# Tuning a minibinder against a Sphingomonas CYTH domain

The target is a CYTH domain-containing protein from Sphingomonas, and the sequence shown may be just one domain of it.

Target: MGAAREGEGGRLSAAWPKYALAEVERRWLVAPDRLPPLGEAIRIEDRYIDGTRLRLRTVQAAYGDRRWKLTRKYGGIPPLEPITTIYLTEAEYMLFATLPAATLVKDRFHVVAGEHRFAVDRFAGRLAGLWLAEVEAASVEAVSRIVPPDWTTREVTDDVAYTGAALARGGH

Starting binder, 75 residues: QDRRITFEELKRMFLILIKIFGPDPEDEDEAIEVLEAIERGEASDEFEKVLERLLDPEMQNLFKQIMKQYFREQQ

In silico complex, binder last:
Amino acid sequence: MGAAREGEGGRLSAAWPKYALAEVERRWLVAPDRLPPLGEAIRIEDRYIDGTRLRLRTVQAAYGDRRWKLTRKYGGIPPLEPITTIYLTEAEYMLFATLPAATLVKDRFHVVAGEHRFAVDRFAGRLAGLWLAEVEAASVEAVSRIVPPDWTTREVTDDVAYTGAALARGGH
Amino acid sequence: QDRRITFEELKRMFLILIKIFGPDPEDEDEAIEVLEAIERGEASDEFEKVLERLLDPEMQNLFKQIMKQYFREQQ
Repeated sequence: MGAAREGEGGRLSAAWPKYALAEVERRWLVAPDRLPPLGEAIRIEDRYIDGTRLRLRTVQAAYGDRRWKLTRKYGGIPPLEPITTIYLTEAEYMLFATLPAATLVKDRFHVVAGEHRFAVDRFAGRLAGLWLAEVEAASVEAVSRIVPPDWTTREVTDDVAYTGAALARGGH
Repeated sequence: QDRRITFEELKRMFLILIKIFGPDPEDEDEAIEVLEAIERGEASDEFEKVLERLLDPEMQNLFKQIMKQYFREQQ
């Protein structure tokens, strides 16, 4: 909205992108032999469009509708990053899917530990054997208070090698 | 894969990039008009100026690559 964009106390800084929201997230490697029984997987297929910070994503629950997303990550200081995400139609997804990209495939499981719901990702293909977990919170202070579950190992929140983009390109 | 992009699809991708990831919403009519002029073989310099105004450098580079592919395939 033009007024909010140019408003007094709500004015965005020049560095904050127009539709971006704050993503506040911590991430860990996972010891899969310590996980509780897992529920149904959500199949995620990502294309990291070459030369950009764009991620094109397909999300498929076992018995749900397929969804298509386009996300731009603007970079930030971990655990905080501005991101913009929009949902695409299948036709729109297929247009962006023609662009050269690095790909990855994973299964996502939601695991509750204490008061928090973690996303636990089991990577497939050439990344098979890799498991990562992530959790979001409303603020940096809130996410810093989350105690990692006993099935996590090293925290990789600020490790660029474990970003989706780096993993898709073969950096690990 | 090696699927050709139609001109209408090129316009759709451009409009998505402008509206969602650009600095501000833009005059859609101006952007479309310039793209159509380029399809007719006109005004390539004008399009670059419009592109530089409407998109940040990362998205400019992406769309320039798409344009190069589109025009190469039309030959």

The target's site combines a helix (E92, L95, F96), strands (I49, L54, L70, T71, R72, T84, I86, L88) and loops (K18, Y19, G51, T52, R53, Y74, L99). All structures and binding outcomes here are computed, and none has been tested experimentally. Each mutant is made from the best design so far and compared with it.

## E9V/F21W

In the binder's first helix, E9 rests on target L95, and F21 on target L54 and R72. Suppose we swap in E9V/F21W: is that an upgrade for binding?

Prediction: No, a downgrade. V9 keeps target L95 and adds A91, but W21 loses L54, and binder M59 leaves target T52. Tryptophan may be too bulky here, though neither substitution is tested alone.

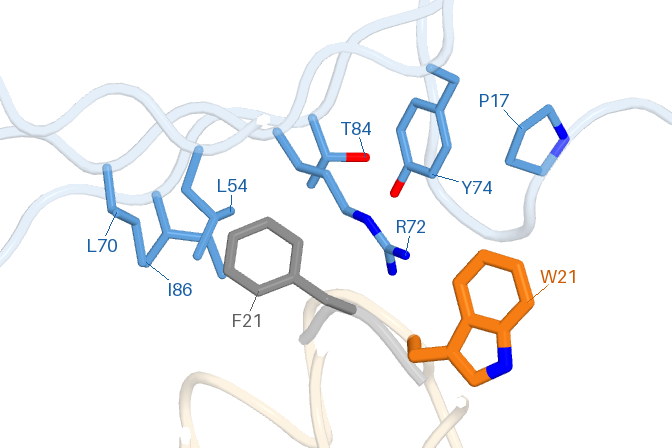
F21W near target L54, R72 and Y74, with the old side chain gray, the new one orange and target residues blue. Dashes in these pictures mark polar contacts in a single prediction; only those that persist from model to model count as bonds in the text.

## R3A/E58V

Binder loop residue R3 grazes target L95. E58, in the binder's fourth helix, lies against target T52, hydrogen-bonds to the R53 backbone and forms a salt bridge with R72. Does R3A/E58V make a better or a worse binder?

Prediction: A much worse binder. No reliable binding arrangement emerges. Valine cannot make glutamate's polar bonds and suits helices poorly, but R3A may share the blame.

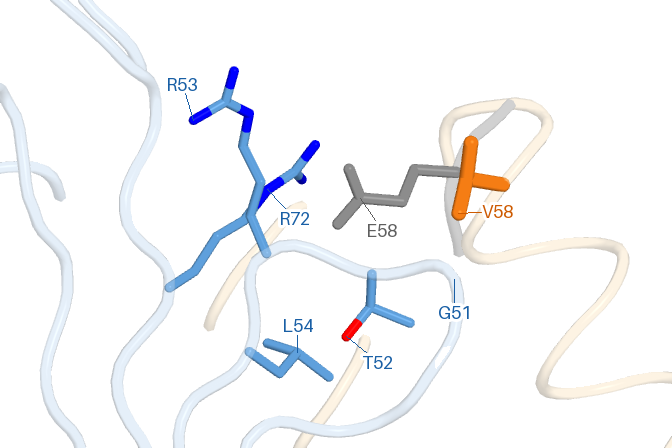
E58V beside target T52, R53 and R72.

## D24E

Binder D24 sits in a loop and brushes target K18. How would D24E change the interaction?

Prediction: It likely wouldn't change it. Glutamate keeps the charge and the same faint contact, so the extra length seems to add nothing.

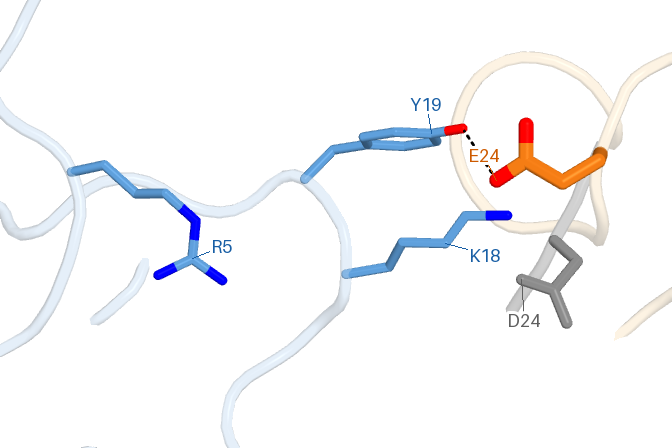
D24E with target R5, K18 and Y19.

## D24Y/D56P

Besides D24 near target K18, the binder has another loop aspartate, D56, which forms a salt bridge with target R72. How would you rate D24Y/D56P for binding?

Prediction: Harmful, most likely. Neither new residue holds a lasting contact, and binder E58 loses its hydrogen bond to target R53. Removing acids near basic target residues is a plausible cause, and proline may also distort the loop.

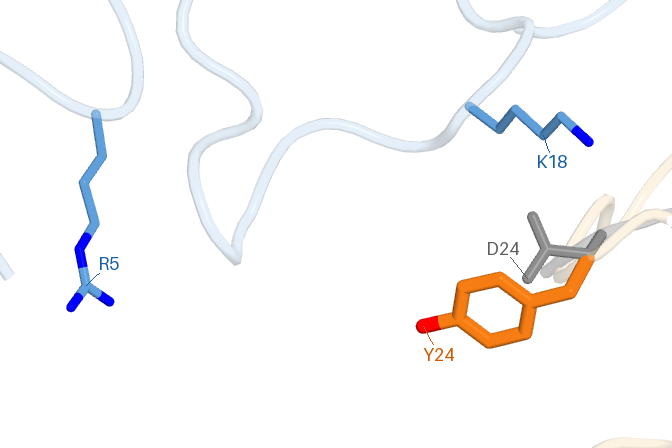
D24Y with target R5 and K18.

## E9W

Binder E9 leans on L95 of the target's helix. Is the E9W mutant a stronger binder than the best design so far?

Prediction: No, equivalent. W9 covers target A91 and L95, and binder K19 gains a backbone hydrogen bond to target K18. These additions bring no clear benefit, so we keep E9.

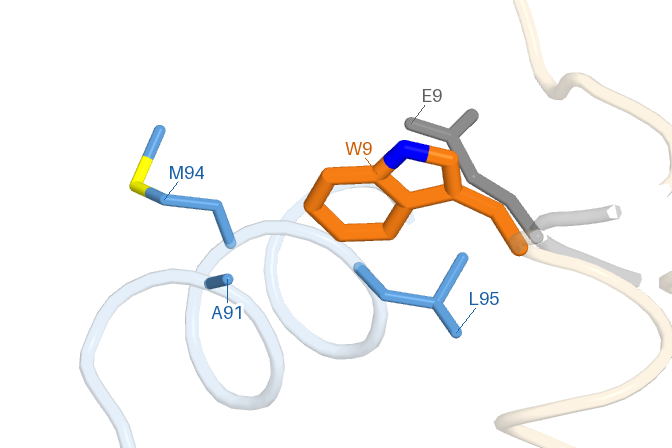
E9W beside target A91, M94 and L95.

## K19L

K19, in the binder's first helix, only skims target Y19. Does K19L favor or disfavor binding?

Prediction: It does neither. Leucine skims the same tyrosine, probably too lightly for its hydrophobicity to matter. K19 stays.

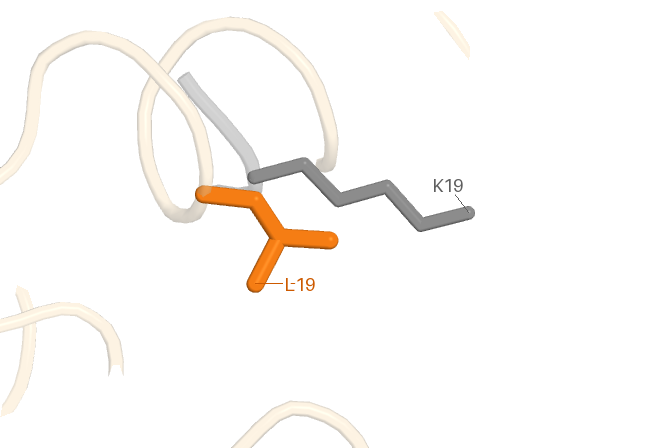
K19L, with no target residue near enough to draw.

## D24T/E58D

Binder D24 brushes target K18, while binder E58 engages target T52, R53 and R72. Suppose we try D24T/E58D: is that an upgrade?

Prediction: No, a downgrade. T24 has no lasting partner, and D58 retains only a faint touch on target R72. The lost contacts could explain the decline, but we cannot assign it to either substitution.

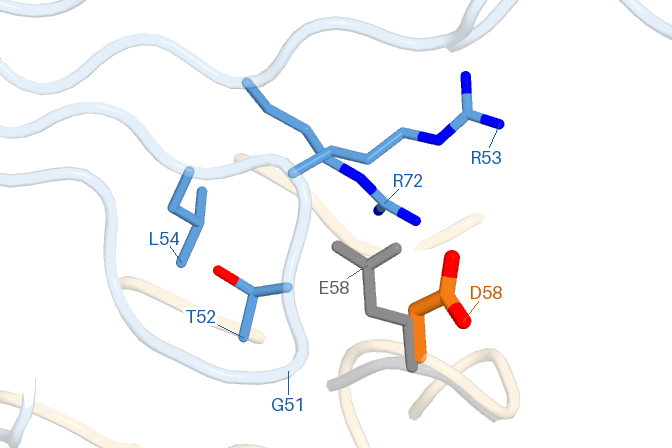
E58D with target T52, R53 and R72.

## E58G

Binder E58 bridges to target R72 and also holds T52 and the R53 backbone. Does E58G alone give a better or a worse binder?

Prediction: A worse binder. Glycine merely grazes target G51 and T52. It gives up both packing and polar bonds, and may loosen the helix too.

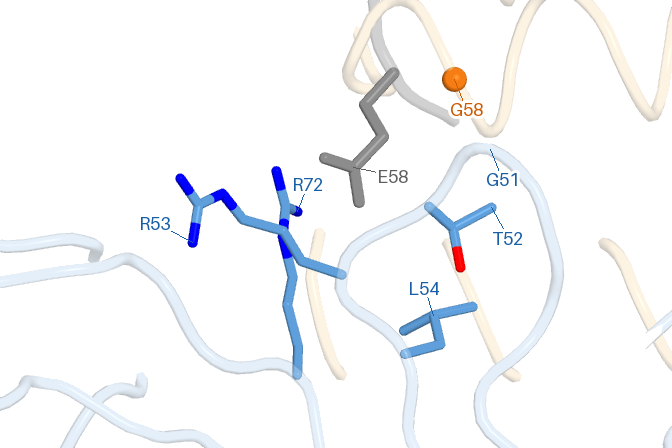
E58G beside target G51, T52 and R72.

## I5S

I5, in a loop near the binder's N-terminus, makes marginal contact with target T98. How would I5S change the interaction?

Prediction: It would weaken it. Serine keeps no regular target contact. So small a loss hardly explains the result; perhaps isoleucine supports the binder's own fold.

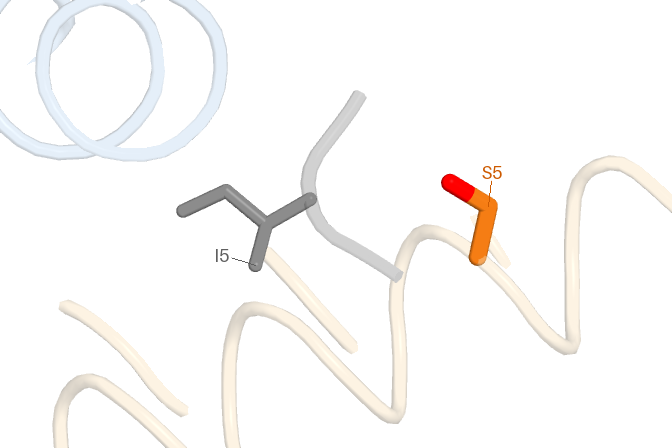
I5S, with the old binder overlaid on the new pose and no target residue near enough to draw.

## F21M/I66V

Binder F21 lies against target L54 and R72, and I66, in the binder's fourth helix, against target L99. How would you rate F21M/I66V?

Prediction: Beneficial, most likely, and this becomes the best design so far. M21 only brushes target R72 and V66 only brushes L99, while binder K19 now rests on target I86. Slimmer side chains may let the helices settle better, though we cannot separate the two effects.

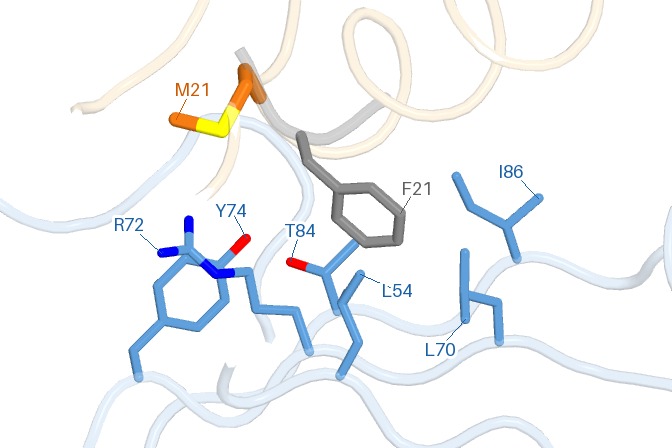
F21M with target L54, L70, R72 and Y74.

## E58M

With F21M/I66V carried forward, binder E58 lies against target T52 and R53, keeping its hydrogen bond and its R72 salt bridge. Is the E58M mutant a stronger binder?

Prediction: No, equivalent, so E58 stays. Methionine trades the polar bonds for packing against target G51 and T52. Binder I20 gains target L54 but loses a backbone hydrogen bond to Y74; binder M21 settles on target R72, and binder M13 leaves target L99. Packing can apparently compensate for the missing charge.

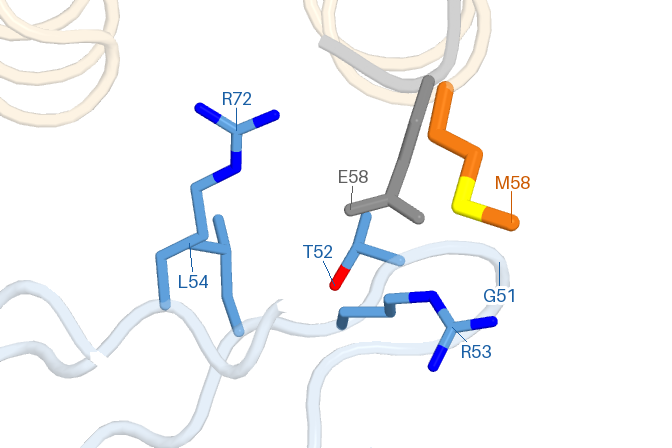
E58M beside target G51, T52 and R72.

## I16Y

I16, in the binder's first helix, nestles against target L88, E92 and F96. Does I16Y favor or disfavor binding?

Prediction: It strongly disfavors binding. Tyrosine abandons those partners for target I86. Binder M13 loses target L99, although binder M21 gains packing against target R72. The large ring probably cannot fit where isoleucine sits and shifts the helix.

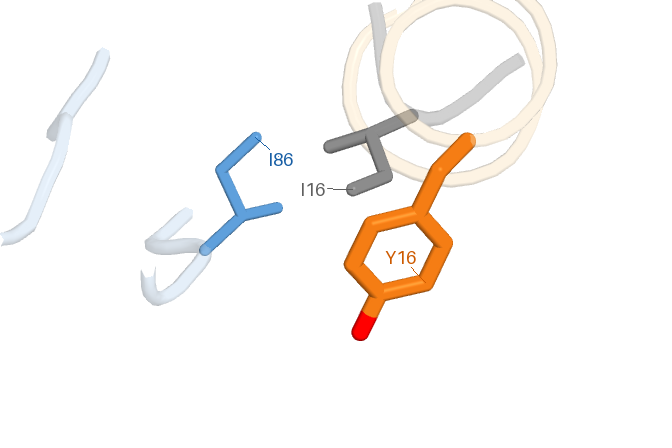
I16Y near target I86, with the old binder overlaid on the new pose.

## E58S/M59K

Binder E58 holds target T52, R53 and R72, and its neighbor M59 lies against target T52, L54 and R72. Suppose we introduce E58S/M59K: is that an upgrade?

Prediction: No, a large downgrade, with no trustworthy placement on the target. Serine removes an acid near target R72, while lysine brings a like charge toward it and replaces hydrophobic packing. Either or both could be responsible.

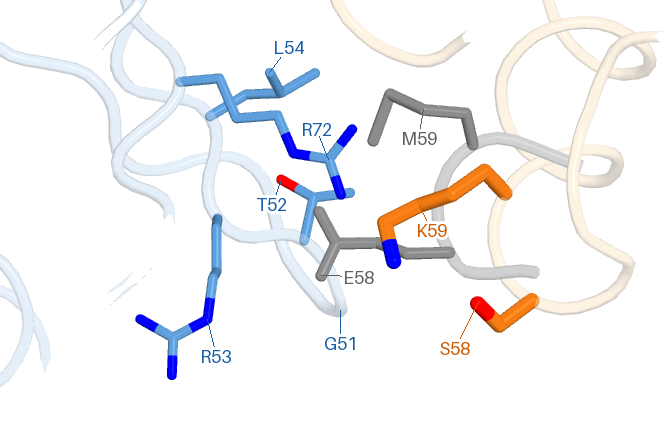
E58S/M59K with target T52, L54 and R72.

## E58D

Binder E58 still lies against target T52 and R53, with polar bonds to the R53 backbone and R72. Does E58D alone make a better or a worse binder?

Prediction: A better binder, and we carry it forward. Aspartate keeps target T52 and both polar bonds. New packing joins binder I20 to target T71, binder D56 to target R72, and binder L62 to target I49. Binder I20 loses its hydrogen bond to target Y74, and binder M59 leaves target T52.

The shorter acid may draw the surfaces closer. Its poor showing in D24T/E58D could reflect D24T or the absence of F21M/I66V, so context seems to matter.

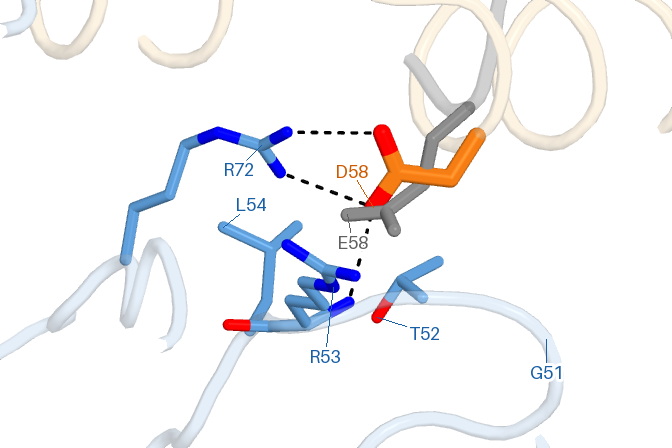
E58D beside target T52, R53 and R72.

## I20L/M21F

Binder I20 spans target L70, T71, R72, T84 and I86, while binder M21 lightly touches target R72 and Y74. How would I20L/M21F change the interaction?

Prediction: It would greatly weaken it. L20 loses target T71 and R72, and F21 only grazes target K18, Y19 and R72. Backbone hydrogen bonds form from binder L20 to target Y74 and from binder G22 to target Y19. However, binder D56 stops packing against target R72, and binder D58 loses target T52 and the R53 hydrogen bond. Together, the altered shapes probably unseat that acidic patch.

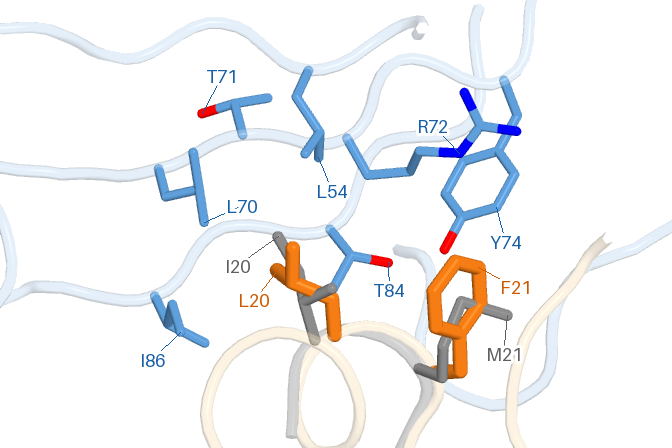
I20L/M21F with target L70, T71, R72 and I86.

## The resulting design

The best design overall carries F21M/E58D/I66V. It is predicted to bind far better than the start, with a confidently modelled interface.

Final binder: QDRRITFEELKRMFLILIKIMGPDPEDEDEAIEVLEAIERGEASDEFEKVLERLLDPDMQNLFKQVMKQYFREQQ

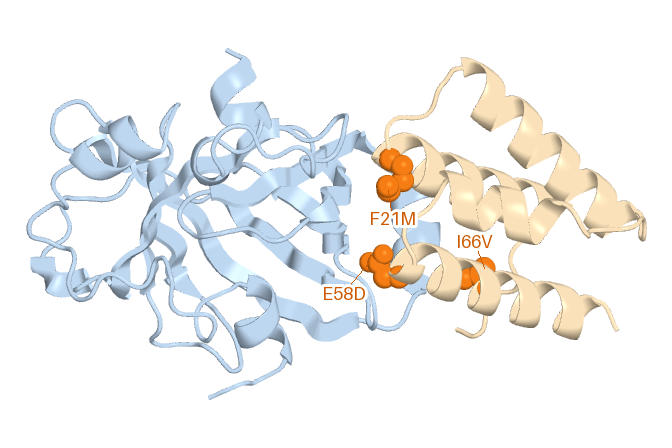
The whole final complex, with the target pale blue, the binder pale orange and the side chains that differ from the start as orange spheres.

## What this target wants

The predictions favor a hydrophobic face on the binder's first helix. Binder M13, I16 and L17 cover target F96 and its surroundings, while binder I20 lies across the target's strands. At the edges, binder R12 pairs with target E92, and binder D24 with target K18.

Around target R72, they favor acids at binder positions 56 and 58, backed by hydrophobic M59 and L62. Position 58 seems to need a side chain that lies against target T52: methionine matches glutamate, and aspartate does best alongside M21 and V66. Binder positions 9 and 19 tolerate the hydrophobic replacements tried alone, without gain.

The predictions argue against tyrosine at binder position 16, glycine at 58 and serine at 5. Less certainly, since the evidence comes from paired substitutions, they discourage aromatics at 21, leucine at 20, lysine at 59, valine or serine at 58, and removing the acids at 24 and 56.